# Tuning a minibinder against a SIMPL domain protein

Target, a SIMPL domain-containing protein from Burkholderiales: MTLRRLPLLLPLAAALLAGPALAQTNPVTVWQAAPQNVVNLSAEASREVPQDLIAITLAATREGSDAAAVQSQLRQVLDAALAEARKAARPGGVEVRTGSFNLSPRYAAKPGTAPVISGWQGRAELVVEGSDTAAISQLAGRLNSLTVARVGYGLSREARDKVEAEVAAQAIGRFKDRAEAHARQFGFASYSLREVSVNGSESGAPMPAPMYRMAAAAAPMAEAGQPVEPGRTTVTVSVNGSIQLSPR

Starting binder, 65 residues long: SKFPFRFRFDKDDDDDRYSVDFESENFEIEKDGDTYSVKFDNGLRIRLRNPRPKLLRHILQLLLS

Predicted starting complex, target first:
């Protein structure tokens, strides 16, 4: 030991150097303001799964000079379409609901004049959705009074729950593996969890409310111009947190 | 060991509901919108964003096992 000379800055250093256990690990952790040897890390897992739900939005547009007549025509078309669609309805397989119903004025003006209402345009929507893709497609083809406006795909609650459970297990396992690796790489014996956040998501649809209205309808598929694989979605679970590294 | 906690799951009479019991430790569970926050007496905090209720128990078991 060649540093017995450290000048009096170490009256306690002699005691420490005499101690074989470098008791630098404090036995009293209750009084520490912030623990040392904290590492932040993250892990994730994901799985691409087939979407088991389809939704077809059908629409009718009518125009006319009389708003009440336009509204009446749209209701007649919608009511007839609903009656036909309900014949095919089956719980879970084919479900039918109305969508939006809008009536808007149209304006015309000659150059140099103020715009006036020249007519009315109405639009009514019907949504057919469920797991029976063939029956839904056939029904949409029979509803000749309506035009297909949108086709969306979704993942049922049951399929999401199953996949999310499996993906969460993978993500947590990866997090624990990385936590153990960090402890080893920094020369510590073990770790303990300090703060952990587990987040699940589905591709491009972070909010759960749009899920029952088809994530594809809320997703910007049109702006992307090309989904990677139609009728499939990615379920992701991410785990973020901090660990406390422990010696020994 | 201080971690993981041992805990027990009890099946409710209503079938698909479960409770989570932690042996010898108190904890607080709060729900704020889609987030479950679990705070333990030893300072551990677990946040679960957007979980289904049926998955809460599963995720806690995986983390604490």

The site combined a target helix, running through Arg157 to Lys176, with an exposed strand around Leu193 to Asn199. The binder paired its third strand with that strand and laid its helix alongside. All structures and binding outcomes here were computed by a model, and none was measured in an assay.

Each mutant was built on, and compared with, the best design so far, called the parent sequence. Swaps were carried forward only where stated.

## 1. p.Arg52Gln + p.Leu63Asp

Binder loop residue Arg52 formed a salt bridge with target Asp161, while helix residue Leu63 rested on target Ile172, Leu193 and Val196. Once both swaps were made, the predicted interaction was severely undermined. The model could not place the binder reliably. Burying a carboxylate among hydrophobic residues was probably costly, though losing the arginine may have contributed.

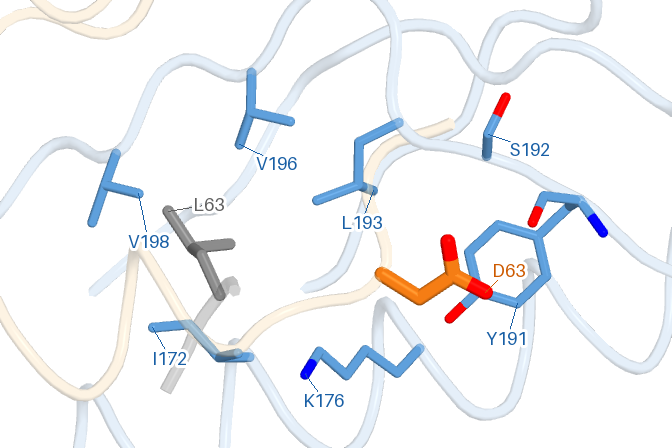
p.Leu63Asp, overlaid on the parent's pose near target Ile172, Leu193 and Val196, with the old side chain gray, the new one orange and target residues blue. These views use one predicted model apiece and draw its polar contacts as dashes; the description keeps to bonds found in a majority of the models.

## 2. p.Ile46Leu

Ile46, in the binder's pairing strand, only grazed target Val196. With leucine in place, predicted binding was far weaker than for the parent sequence. No dependable pose emerged. Such slight contact cannot explain this, but isoleucine's β-branching may have stabilized the strand.

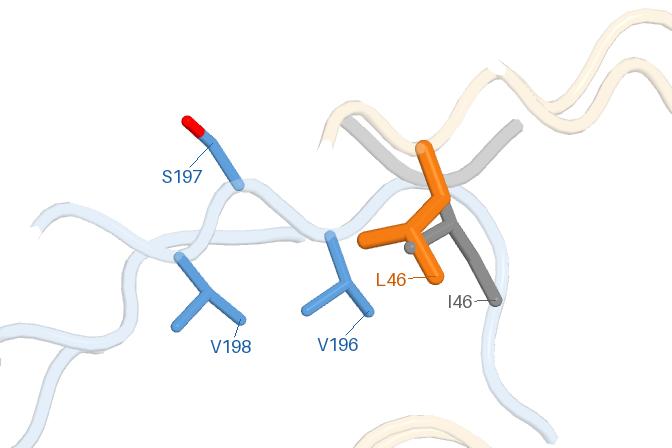
p.Ile46Leu, overlaid on the parent's pose near target Val196, Ser197 and Val198.

## 3. p.Arg8Asp + p.His58Phe

Binder loop residue Arg8 had no lasting target contact, and helix residue His58 sat against target Ala165. This pair gave a likely better binder and became the parent sequence. Asp8 stayed free and Phe58 still met Ala165, but the pose shifted and binder Ser65 gained a hydrogen bond to target Lys176. Neither swap could be credited alone.

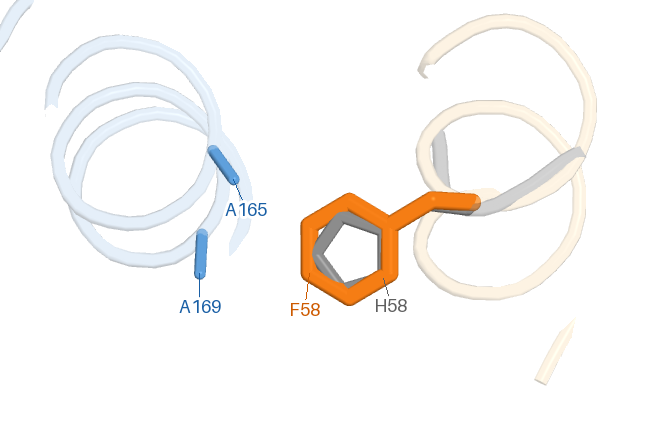
p.His58Phe beside target Ala165 and Ala169.

## 4. p.Leu62Phe

Leu62, in the binder's helix, packed against target Ala169 and Ile172. Predicted binding after this swap was far worse than the parent's. Phenylalanine kept those partners, but the binder moved, bringing its Phe58 onto Ala169. The ring may have been too bulky for the space between the helices.

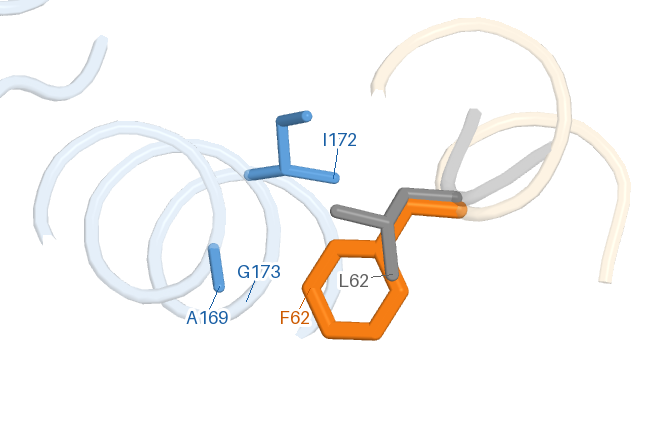
p.Leu62Phe beside target Ala169, Ile172 and Gly173.

## 5. p.Leu44Lys + p.Leu62Trp

Binder strand residue Leu44 lay on target Leu193 and Arg194, and Leu62 on target Ala169 and Ile172. For this mutant, the interface was predicted to bind far worse. The binder had no trustworthy placement. Tryptophan plausibly repeated phenylalanine's crowding, although a charge beside Leu193 could also have hurt.

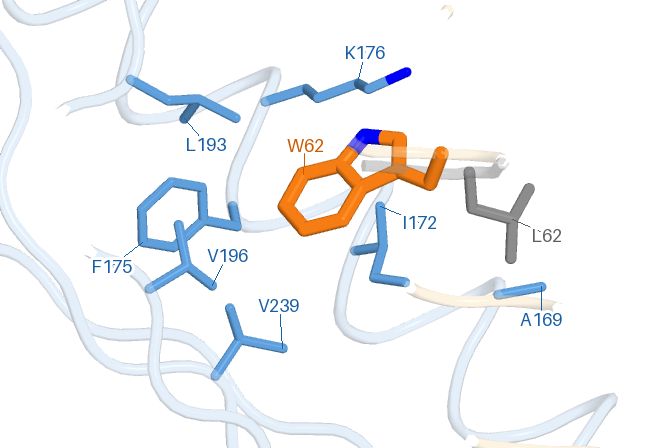
p.Leu62Trp near target Ala169, Ile172 and Phe175.

## 6. p.Asn50Ser + p.Arg52Leu

In the binder's loop, Asn50 brushed target Glu164 and Gly200, while Arg52 bridged to target Asp161 near the like-charged Arg157 and Arg160. Once these swaps were made, the modelled interaction was undermined. Ser50 skimmed Gly200, and Leu52 moved onto target Glu164 and Val198 to Gly200. That packing perhaps failed to repay the lost salt bridge and binder Leu48's lost contact with Val198.

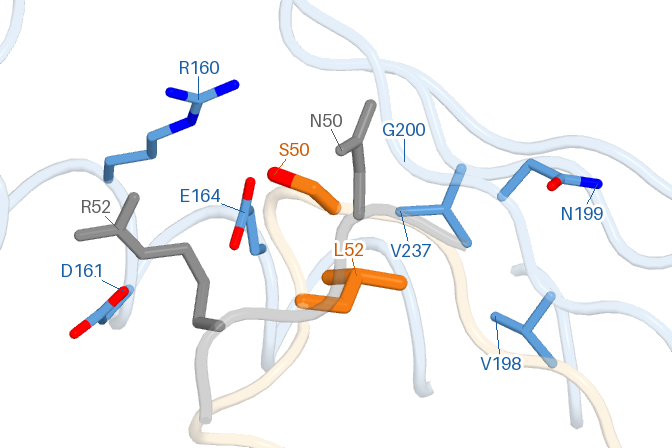
p.Asn50Ser + p.Arg52Leu near target Asp161, Glu164, Val198 and Gly200.

## 7. p.Arg45Trp + p.Leu55Met

Binder strand residue Arg45 formed a salt bridge with target Glu195, and helix residue Leu55 touched target Glu164 and Ala165. With both swaps in place, predicted binding was weaker than for the parent sequence. Trp45 kept the backbone pairing without the salt bridge, and Met55 lost Glu164. Either loss might have been responsible.

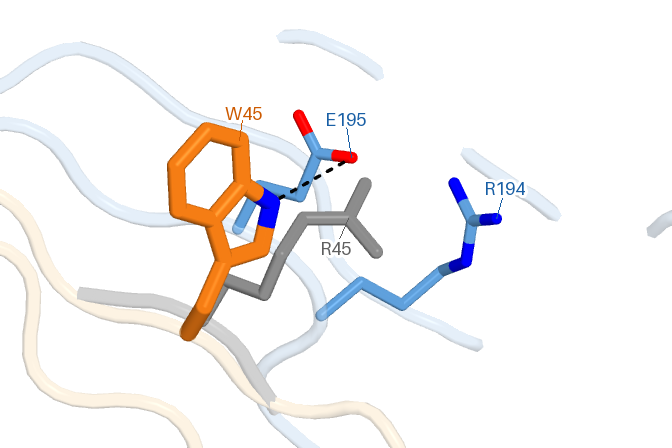
p.Arg45Trp beside target Arg194 and Glu195.

## 8. p.Leu48Ile

Binder strand residue Leu48 leaned on target Val198. Isoleucine here gave a binder likely on par with the parent. It only grazed Val198, and binder Leu63 slipped off target Leu193, suggesting some slack in this packing.

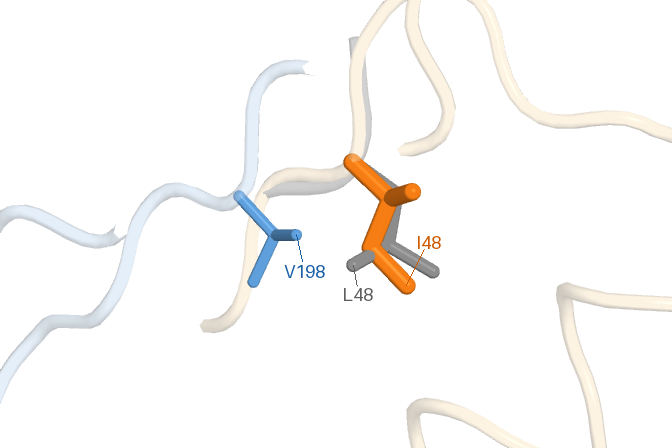
p.Leu48Ile beside target Val198.

## 9. p.Arg49Ile

Binder strand residue Arg49 lay over target Asn199 and made backbone hydrogen bonds to target Val198 and Gly200. Predicted binding after this swap was better, making it the new parent sequence. Ile49 kept the Asn199 packing and Val198 bond. As the pose shifted, binder Phe7 reached target Leu53 to Ala55, while binder Arg52 stopped packing on target Arg157 and Asp161. A β-branched residue may have steadied the strand.

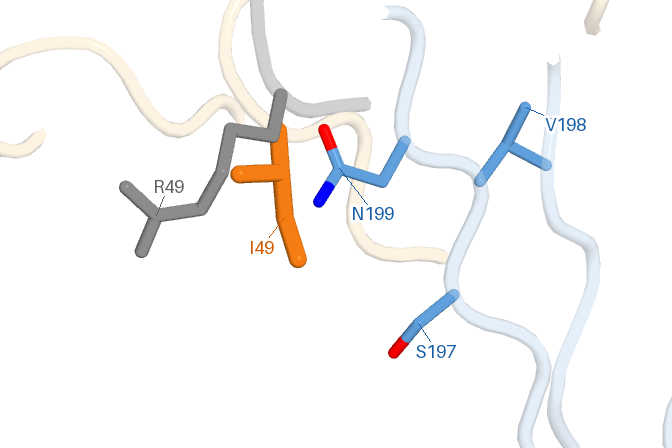
p.Arg49Ile beside target Ser197, Val198 and Asn199.

## 10. p.Phe5Tyr + p.Phe9Met

Binder loop residue Phe5 touched target Ala55 and Gly152, while Phe9 touched target Glu95, Glu129 and Gly130. For this mutant, the interface was expected to bind no differently. Neither replacement held a steady contact, and binder Phe7 also let go, so this loop's contacts probably contributed little.

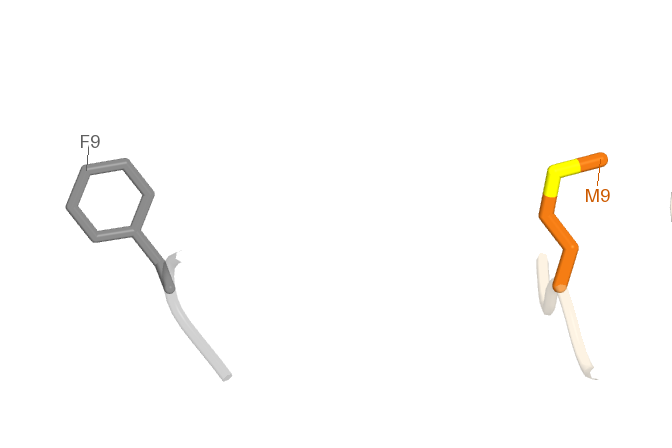
p.Phe9Met, with the old binder overlaid on the new pose and no target residue close enough to draw.

## 11. p.Ile59Val

Ile59, in the binder's helix, pressed against target Val198. Once it was shortened to valine, the predicted interaction was badly undermined. Val59 still reached Val198, but the pose shifted and binder Phe5 and Phe7 lost contacts. Since those had seemed dispensable, a gap in the core or valine's poorer helix propensity was the likelier cause.

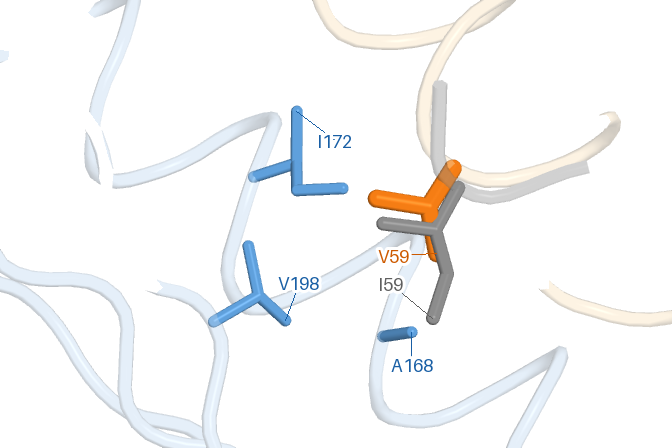
p.Ile59Val near target Ala168, Ile172 and Val198.

## 12. p.Leu63Phe

Binder Leu63 nestled among target Ile172, Leu193 and Val196. With phenylalanine in place, predicted binding was far weaker than for the parent sequence. The model settled on no reliable arrangement. Taken with the aspartate mutant, this suggested a pocket sensitive to shape as well as polarity.

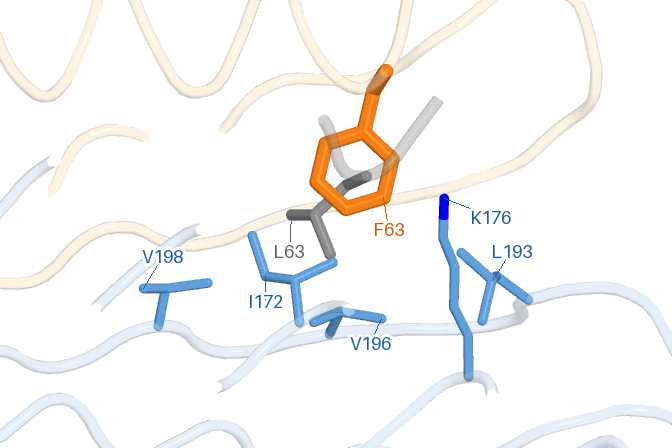
p.Leu63Phe near target Ile172, Leu193 and Val196.

## 13. p.Pro51Phe

Pro51, in the loop after the binder's pairing strand, made no steady target contact. This swap gave a likely better binder and became the parent sequence. Phe51 packed against target Glu164, Val198, Asn199, Gly200 and Val237, and binder Asn50 gained hydrogen bonds to Asn199 and Gly200. Covering this patch between helix and strand apparently outweighed the contacts that binder Phe7 gave up.

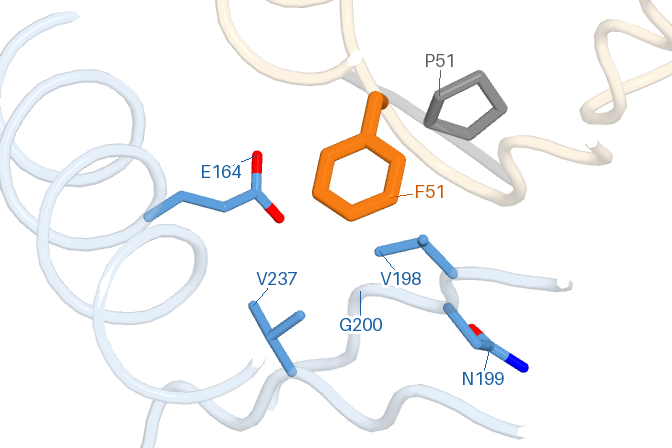
p.Pro51Phe among target Glu164, Val198, Asn199, Gly200 and Val237.

## 14. p.Glu30Tyr

Glu30, in the binder's first strand, had no persistent target partner. Predicted binding after this swap was on par with the parent's. Tyrosine found no partner either, which probably explained the tie.

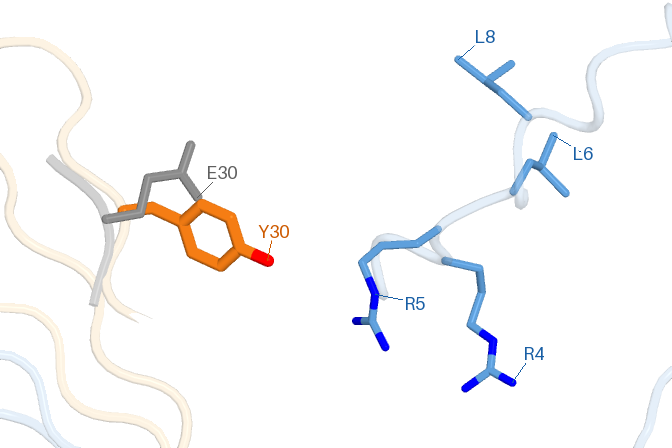
p.Glu30Tyr with target Arg4, Arg5, Leu6 and Leu8.

## 15. p.Arg45Lys + p.Lys54Glu

Binder Arg45 now only paired its backbone with target Arg194 and Val196, while helix residue Lys54 formed a salt bridge with target Asp161. For this mutant, the interface was predicted to bind no differently. Lys45 kept the pairing and touched target Glu195, whereas Glu54 made no steady contact. The lost bridge seemed minor, unless Lys45 compensated.

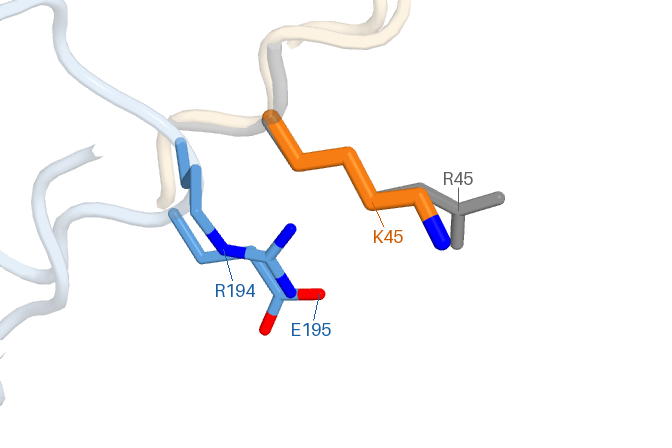
p.Arg45Lys beside target Arg194 and Glu195.

## 16. p.Phe22Trp + p.Phe58Lys

Binder loop residue Phe22 had no stable target contact, and Phe58 rested on target Ala165. Once both swaps were made, the modelled interaction was preserved. Trp22 stayed free and Lys58 still packed on Ala165, so position 58 apparently did not need a ring.

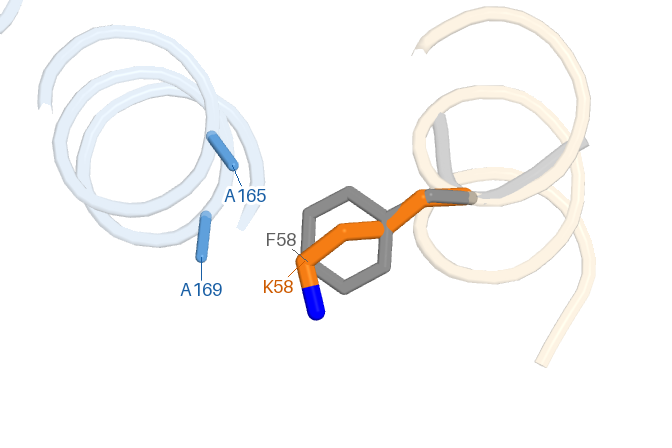
p.Phe58Lys beside target Ala165 and Ala169.

## 17. p.Phe3His + p.Glu23Val

Neither Phe3 nor Glu23, both in binder loops, held on to the target. With both swaps in place, predicted binding was about the same as for the parent sequence. The replacements likewise made no steady contact, consistent with positions outside the interface.

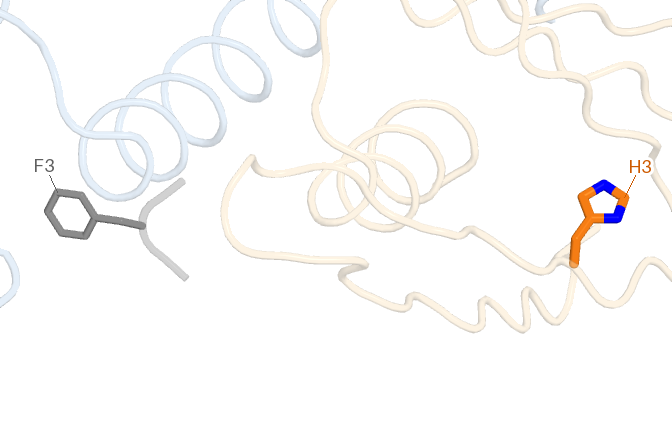
p.Phe3His, with the old binder overlaid on the new pose and no target residue close enough to draw.

## What this target wants

The best design was mutant 13, carrying p.Arg8Asp + p.Arg49Ile + p.Pro51Phe + p.His58Phe. It was predicted to bind far better than the starting design, with a confidently modelled interface.

Its sequence: SKFPFRFDFDKDDDDDRYSVDFESENFEIEKDGDTYSVKFDNGLRIRLINFRPKLLRFILQLLLS

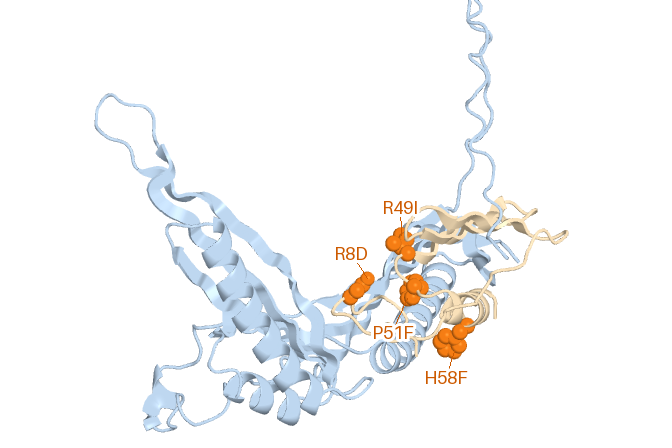
The final complex, with the target pale blue, the binder pale orange and side chains that differ from the start as orange spheres.

The predictions favored a binder strand whose residues 45, 47 and 49 paired backbone to backbone with target Arg194 to Gly200, with isoleucine at 46 and 49. Just beyond it, they favored phenylalanine at 51, reaching target Val198 and Val237. In the binder's helix, they preferred closely fitted aliphatic side chains: Ile59 on target Val198, Leu62 on target Ala169 and Ile172, and Leu63 among target Ile172, Leu193 and Val196.

Binder positions 48, 54 and 58 and the outlying loops looked more forgiving. Keeping the binder's Leu44, Arg52, Leu55 and a basic residue at 45 seemed prudent, though these were tested only in paired swaps. The models argued against aromatic rings at 62 or 63, valine at 59, leucine at 46 and, less certainly, charge in the hydrophobic patch.